# Mutating a minibinder against a PfkB domain protein

Our target is the carbohydrate kinase PfkB domain-containing protein from Enterococcus saccharolyticus.

Target sequence: MNKSILEMLTYIREQIDENIPVFMDVSGHQLLSLLKNKDYKPSFIKPNVHELGEILHKEIETKEQAQKELAHPYFQRIDYIMISCGDEGALCKVGDDFYDITIPSIDIVNTTGSGDASVGGFAHAVENNFSLEDTFKYSMACGMSNAQHGEVGFINKADVEKFIQQIHVQKLTIA

Starting binder: SSEKEAIEEVLELVIKSMERMEKEVKEAKSKKKKSAQDMFILLRFSSLMMIKFMLEEMIKEIDAQ

Modelled complex:
């Protein structure tokens, strides 16, 4: 069996056993294929700007560019979209509303595992009855803490507490 | 093949996990104003759906060989 496939299957099995959302790096081509299939109606997707660009065959680098492209029919049927925009933070679509999430500057060491750290942060916030806004802030802070460290999956609690105070969520008034 | 069988076993786990979530997902989708928990349920289900699609496509590729 291909070693890459075995590693992928092992990862999926572990995440299901732990009842954790399974995030895998899918190509924009794979995500596009899923979005074209009417049998698949995801309610919530979390691509990065690179994956969004692959879906649309465009170079997308900024939140403003990403927001404009979310009007595309592929995305209108999806209620919740969170686009990771690197050092610009994130852009969220919630129904017909858009939210800008800004983050402080950080020194990136290793982004491997930052997606998993964000999902773990989301789960923790839900378990502790955070508001939706604070849940998103906490999730992002966990991903940022992981990105600052060389160790995959590592989160520094002090980093998270500091970052949450510097993360800002603002509803956008222009589509 | 042993590769296809391994993929099919994980695919079955994914499908069963999605089936176990059906009531929670239906309830979360029906709410007008969603809580963080509702959003987490939808995120988890949507991620399983993407994995299901990917595994099915891998099986199709193997079958086409």
């Amino acid at each position: 069996m291909n070693k890459s496939i075995l590693e992928m299957l092992t990862y999926i099995r572990e995440q299901i056993d732990e009842n954790i959302p399974v995030f895998m790096d899918v190509s924009g081509h794979q995500l596009l294929s899923l979005l074209k299939n009417k049998d698949y109606k995801p309610s919530f997707i979390k691509p990065n700007v690179h994956e969004l660009g692959e879906i649309l065959h465009k170079e997308i680098e900024t939140k403003e560019q990403a927001q404009k492209e979310l009007a595309h029919p592929y995305f209108q049927r999806i209620d919740y979209i969170m686009i990771s925009c690197g050092d610009e933070g994130a852009l969220c679509k919630v129904g017909d509303d858009f939210y800008d999430i800004t983050i402080p500057s950080i020194d990136i060491v290793n982004t491997t595992g930052s997606g998993d750290a964000s999902v773990g942060g989301f789960a923790h916030a839900v378990e502790n009855n955070f508001s939706l806004e604070d849940t998103f802030k906490y999730s992002m802070a966990c991903g940022m803490s992981n990105a600052q460290h060389g160790e995959v999956g590592f989160i520094n609690k002090a980093d998270v507490e500091k970052f949450i105070q510097q993360i800002h969520v603002q509803k956008l008034t222009i589509a | 093949s042993s590769e296809k069988e391994a993929i099919e076993e994980v695919l079955e786990l994914v499908i069963k996990s999605m089936e176990r979530m059906e009531k929670e997902v239906k309830e979360a989708k029906s709410k007008k104003k969603k809580s963080a928990q509702d959003m987490f349920i939808l995120l988890r289900f949507s991620s399983l759906m993407m994995i299901k699609f990917m595994l099915e496509e891998m099986i199709k590729e193997i079958d086409a060989q």

Nothing here is measured; the structures and binding effects are all computational predictions.

1. Applied to the starting binder, our first parent sequence, isoleucine in place of Ser46 with arginine in place of Phe53 strongly disfavors predicted binding. In the parent, Ser46 hydrogen-bonds to the backbone of target Ser43 and Phe44, and Phe53 lies against target Leu34 and Tyr40. The variant cannot be placed reliably. Isoleucine lacks serine's hydroxyl, which may matter, but either mutation could be responsible.

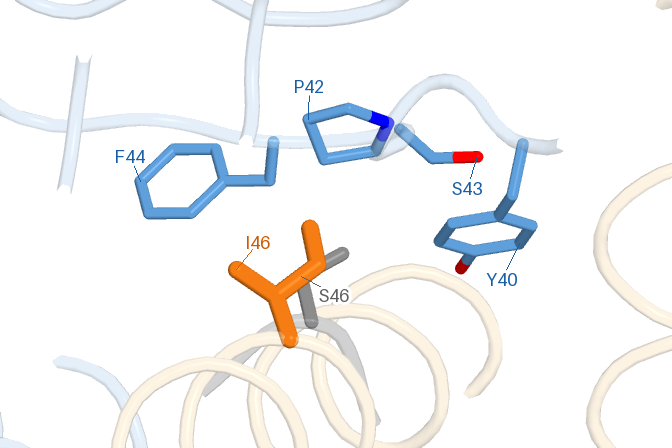
Isoleucine in place of Ser46 near target Pro42, Ser43 and Phe44, with the old side chain gray, the new orange and target residues blue. Each close-up shows one of several predicted models, with close polar atoms joined by dashes; some don't hold up in repeat predictions, and the text doesn't count them.

2. Leucine in place of Ser17 with phenylalanine in place of Met39 makes predicted binding essentially no different. Leucine firms up a faint contact with target Ile16, while position 39 trades target Phe44 for Phe122. The hydrophobic contacts shift without evident benefit, so the parent stays.

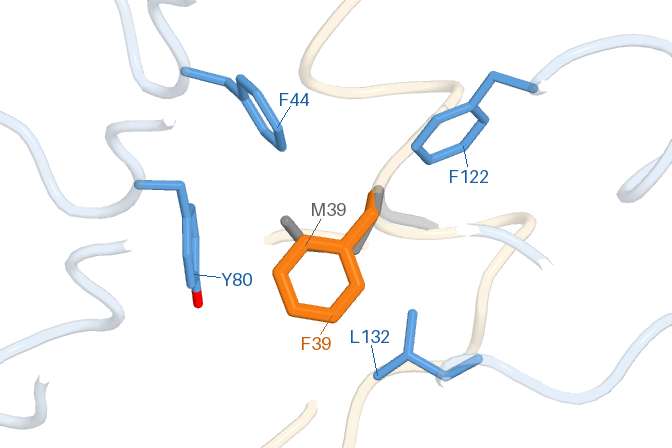
Phenylalanine in place of Met39, among target Phe44, Tyr80, Phe122 and Leu132.

3. Tyrosine in place of Arg44 is expected to leave the binder holding the target more tightly. Arginine hydrogen-bonds to target Asn19 and touches Pro21; tyrosine gives up that bond and covers Pro21, Val22 and Phe23. An aromatic ring seems to suit this nonpolar patch better than a charge. This becomes the parent sequence.

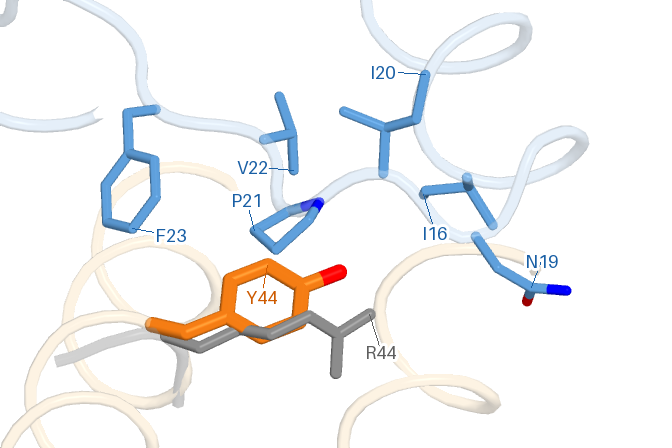
Tyrosine in place of Arg44, beside target Asn19, Pro21, Val22 and Phe23.

4. With arginine in place of Ala36 and isoleucine in place of Met58, modelled binding is greatly reduced. Alanine sits against target Leu132 and Thr135, whereas arginine hydrogen-bonds to the backbone of Asn129 and Phe130, and nearby binder residues lose contacts. Isoleucine keeps target Met8 but loses Ile5. The new bonds apparently fail to repay the lost packing, and both mutations are dropped.

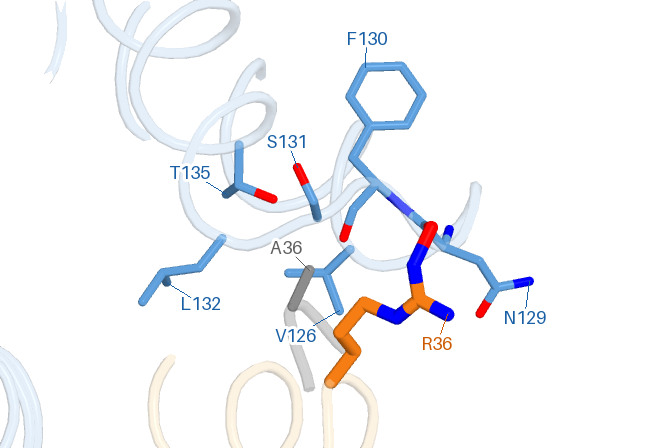
Arginine in place of Ala36, near target Asn129, Phe130, Leu132 and Thr135.

5. Applied to the parent sequence, tyrosine in place of Val10, arginine in place of Lys29 and serine in place of Phe40 heavily disfavor computed binding. No dependable complex emerges. In the parent, Val10 meets target Leu9 and Ile12, Lys29 is peripheral, and Phe40 nestles among target Pro21, Phe23, Phe122, Ala123 and Val126. Emptying that hydrophobic site is a plausible cause, though this step does not isolate it.

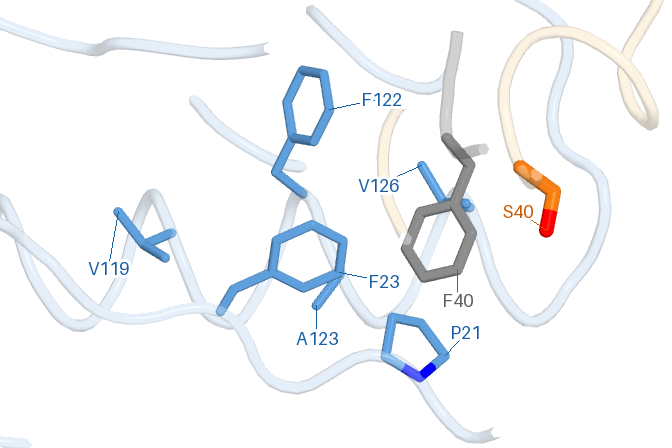
Serine in place of Phe40, among target Pro21, Phe23, Phe122, Ala123 and Val126.

6. Alanine in place of Ser17, serine in place of Met39 and glutamine in place of Met50 make predicted binding stronger. Position 17 still only grazes target Ile16, and position 39 gives up its packing on target Phe44, Tyr80 and Leu132. Glutamine keeps target Leu34, adds Val26 and hydrogen-bonds to the Phe44 backbone. Its amide may explain the gain, but the three mutations arrive together, and all are carried forward.

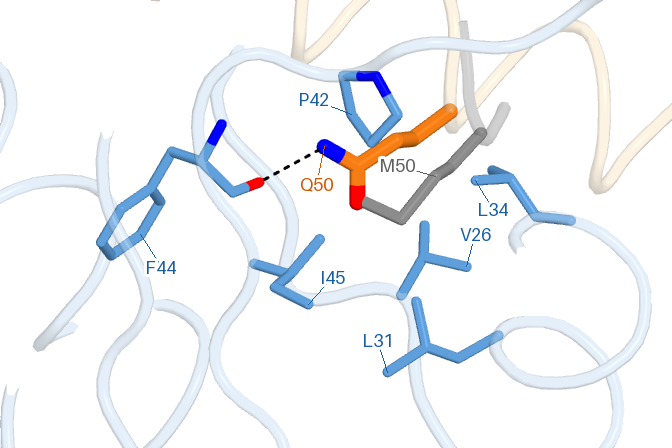
Glutamine in place of Met50, near target Val26, Leu34 and Phe44.

7. Arginine in place of Phe40 is predicted to leave the binder attached far less tightly. The ring touches target Pro21, Phe23, Ala123 and Glu127; arginine retains only Glu127. This largely nonpolar site seems to suit a charge poorly, even with a glutamate nearby. Phenylalanine stays.

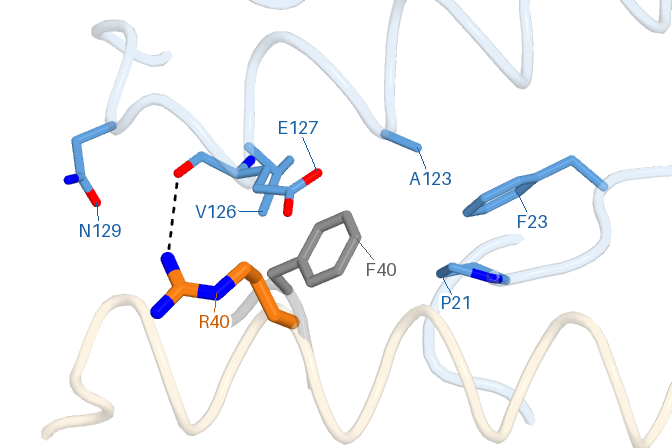
Arginine in place of Phe40, among target Pro21, Phe23, Ala123 and Glu127.

8. With methionine in place of Ser39, methionine in place of Phe40 and valine in place of Tyr44, computed binding is sharply reduced. Position 39 regains its original contacts, but positions 40 and 44 both lose target Phe23, and valine reaches only Pro21. Hydrophobicity alone may be no substitute for the two rings.

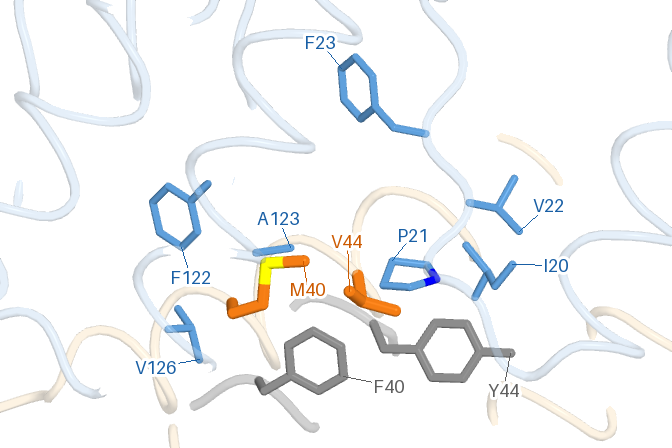
Methionine in place of Phe40 and valine in place of Tyr44, near target Pro21, Val22 and Phe23.

9. Applied together, asparagine in place of Ser47, asparagine in place of Lys52 and lysine in place of Phe53 are predicted to be binding-neutral. Position 47 moves its hydrogen bond from the backbone of target Val22 to that of Met24. Position 52 loses its bond to target Tyr40, and position 53 keeps only Leu34. Those contacts may be dispensable, or offset by gains elsewhere. The parent stays.

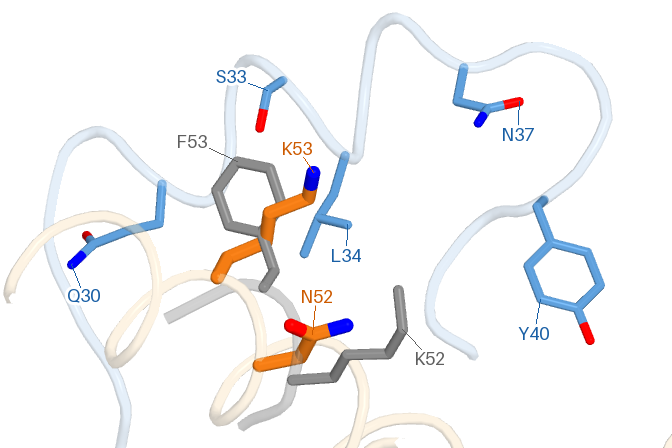
Lysine in place of Phe53 and asparagine in place of Lys52, near target Leu34 and Tyr40.

10. Phenylalanine in place of Leu55 makes no real difference to modelled binding. Leucine skims target Met8 and Leu9, while the larger ring presses against both and Ile12. Meanwhile, binder Lys52 loses its hydrogen bond. The added packing brings no net gain and is not kept.

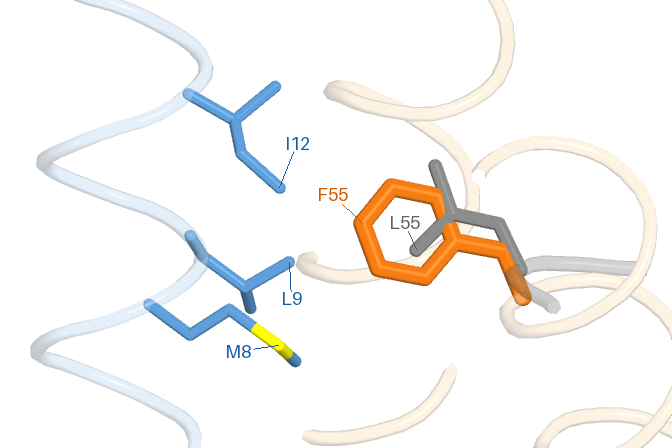
Phenylalanine in place of Leu55, beside target Met8, Leu9 and Ile12.

11. Glycine in place of Leu48 with arginine in place of Lys52 is expected to loosen binding greatly. In the parent, Leu48 hardly reaches target Val22 and Lys52 hydrogen-bonds to target Tyr40; the variant's placement is uncertain. These modest contacts explain little, though glycine may destabilize the binder's second helix.

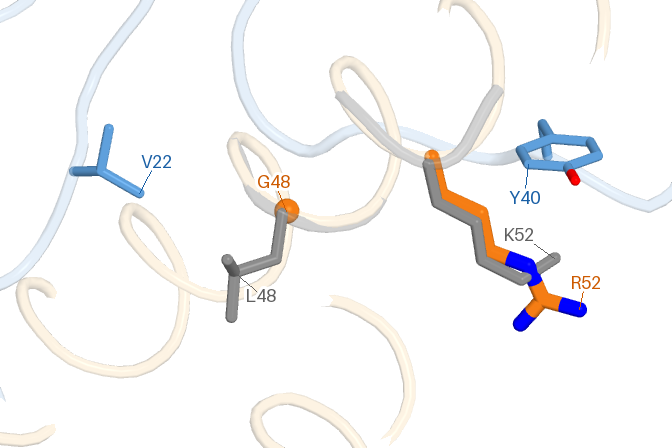
Arginine in place of Lys52 and glycine in place of Leu48, overlaid on the parent's pose near target Val22 and Tyr40.

12. With isoleucine in place of Val14, leucine in place of Phe40 and glutamate in place of Leu43, predicted binding falls steeply, and no trustworthy arrangement is found. Binder Val14 is marginal to the interface, but Leu43 sits among target Phe44, Tyr80, Phe122, Ala123 and Val126. Burying a charge there is probably costly, as may be losing the ring at binder position 40.

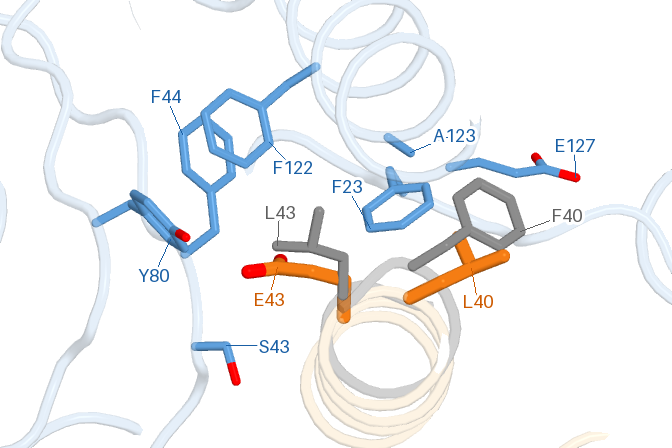
Glutamate in place of Leu43 and leucine in place of Phe40, near target Phe23, Phe44, Tyr80 and Phe122.

13. Applied to the parent sequence, tyrosine in place of both Gln37 and Phe53 disfavors computed binding. Position 37 only brushes the target either way. Position 53 keeps target Ser33, Leu34 and Tyr40 but loses Asn37. Such small changes do not clearly explain the decline.

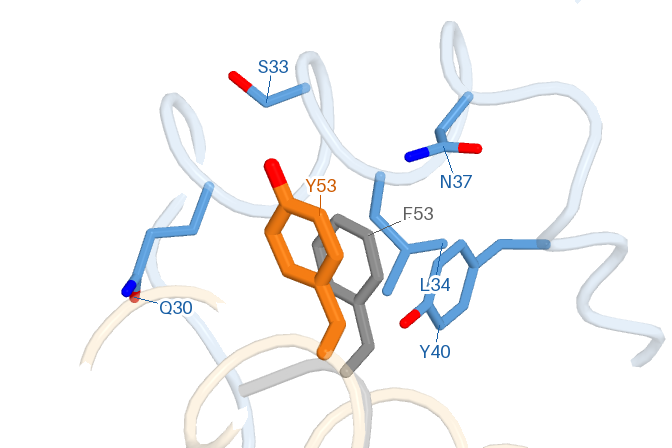
Tyrosine in place of Phe53, beside target Ser33, Leu34, Asn37 and Tyr40.

14. Arginine in place of Glu3, threonine in place of Glu9 and leucine in place of Phe53 make predicted binding much weaker. The parent's Glu3 touches target Met1, and its Glu9 forms a salt bridge with target Arg13. Threonine cannot supply that charge pairing, but with three mutations and no reliable complex, the cause remains open.

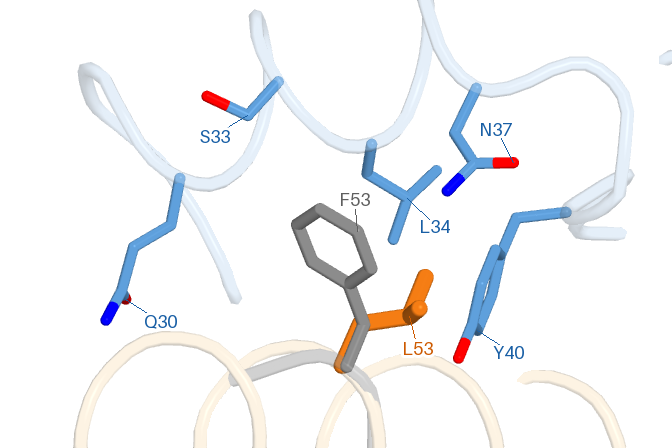
Leucine in place of Phe53, overlaid on the parent's pose near target Leu34 and Tyr40.

15. Glycine in place of Ala17 is expected to leave the binder bound less tightly. Only a glancing contact with target Ile16 disappears, so the cost may instead come from glycine's flexibility loosening the binder's first helix.

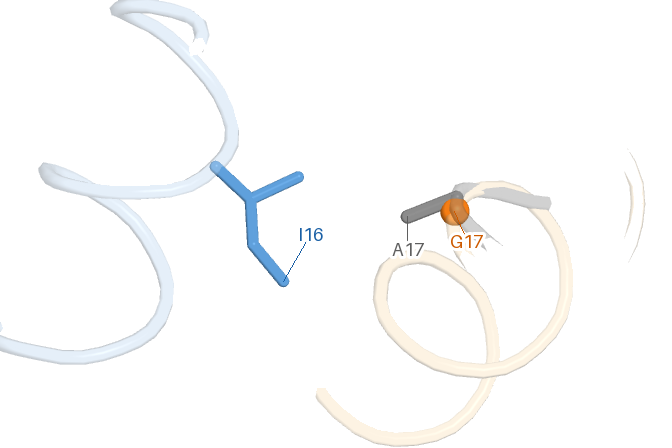
Glycine in place of Ala17, near target Ile16.

16. With valine in place of Leu43, modelled binding is reduced. Valine retains target Phe122 and Ala123 but loses Phe44, Tyr80 and Val126. Though still nonpolar, it seems too short to fill this pocket, and leucine stays.

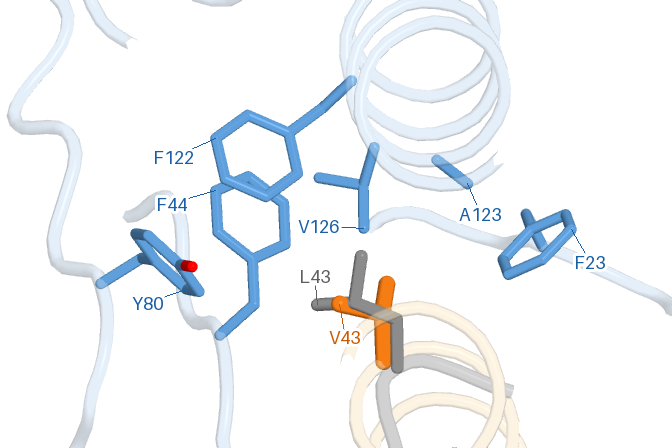
Valine in place of Leu43, among target Phe44, Tyr80, Phe122, Ala123 and Val126.

17. Applied together, glutamine in place of Phe53 and tyrosine in place of Leu55 strongly disfavor predicted binding. Both add polar groups near nonpolar target residues, Leu34 for the first and Met8 and Leu9 for the second. Without a credible model of the complex, we cannot say whether that is the reason.

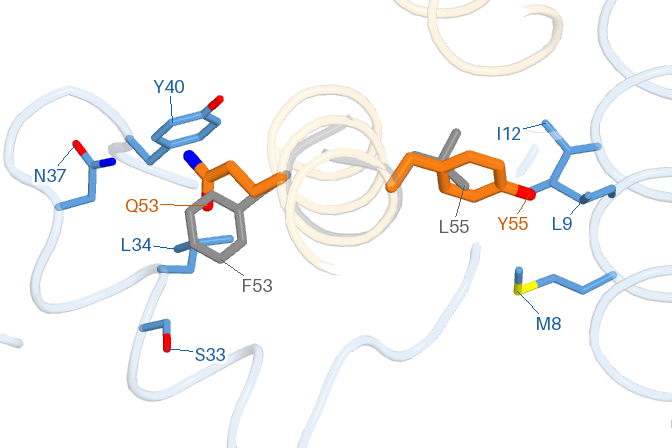
Glutamine in place of Phe53 and tyrosine in place of Leu55, overlaid on the parent's pose near target Met8, Leu9, Leu34 and Tyr40.

18. Tyrosine in place of Phe40 with isoleucine in place of Leu42 leaves computed binding about the same. Tyrosine preserves the contacts with target Pro21, Phe23, Ala123 and Glu127, and position 42 remains at the fringe. Either ring appears acceptable, but the parent stays.

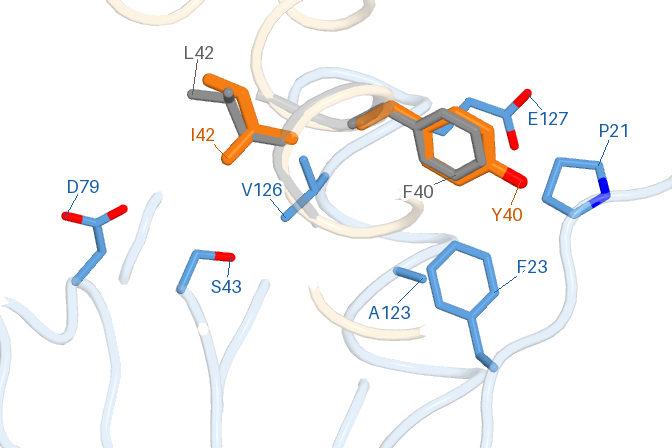
Tyrosine in place of Phe40 and isoleucine in place of Leu42, near target Pro21, Phe23, Ser43 and Ala123.

19. Lysine in place of Glu27 with alanine in place of Phe53 is predicted to leave the binder gripping more tightly. Position 27 has no lasting target contact before or after, and alanine keeps only target Leu34. Binder Lys52 loses its hydrogen bond, while binder Phe45 gains target Tyr40 and binder Gln50 gains target Leu31. The helix may settle differently, though the charge reversal could also contribute. Both mutations are kept.

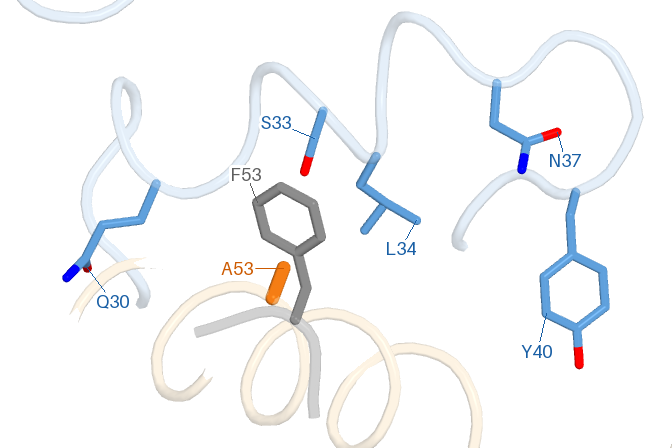
Alanine in place of Phe53, beside target Ser33, Leu34, Asn37 and Tyr40.

That step gives the best design, predicted to bind far better than the start. It carries Ala17, Lys27, Ser39, Tyr44, Gln50 and Ala53.

Final binder: SSEKEAIEEVLELVIKAMERMEKEVKKAKSKKKKSAQDSFILLYFSSLMQIKAMLEEMIKEIDAQ

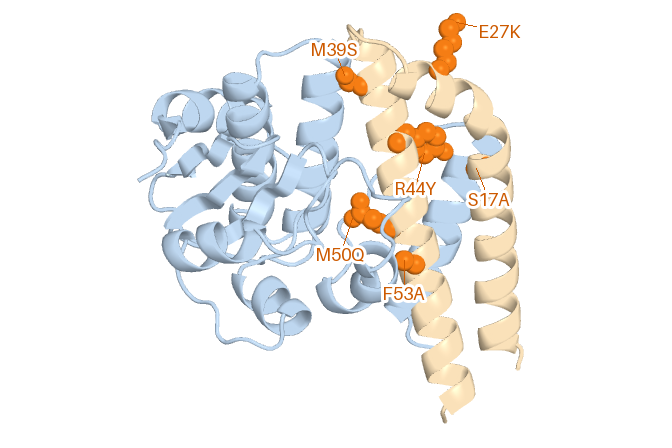
The final complex, with the target pale blue, the binder pale orange and the mutated side chains as orange spheres.

So what does this target want? The predictions favor a hydrophobic core on the binder's second helix: an aromatic ring at 40, leucine's reach at 43 and tyrosine at 44, together covering the target around Pro21, Phe23, Phe122 and Ala123. Single mutations support each choice.

Beside that core, the favored design uses polar Ser46, Ser47 and Gln50 to hydrogen-bond to the target's backbone. Its first helix adds nonpolar packing through Ile7, Val10 and Leu13, and pairs Glu9 with target Arg13. Small residues suffice at binder positions 39 and 53. These features are less certain, since none is tested alone.

The predictions disfavor charge or shorter side chains in the core, and glycine within the helices. They also caution against bulk for its own sake, since extra packing at binder positions 17 and 55 brings no evident gain.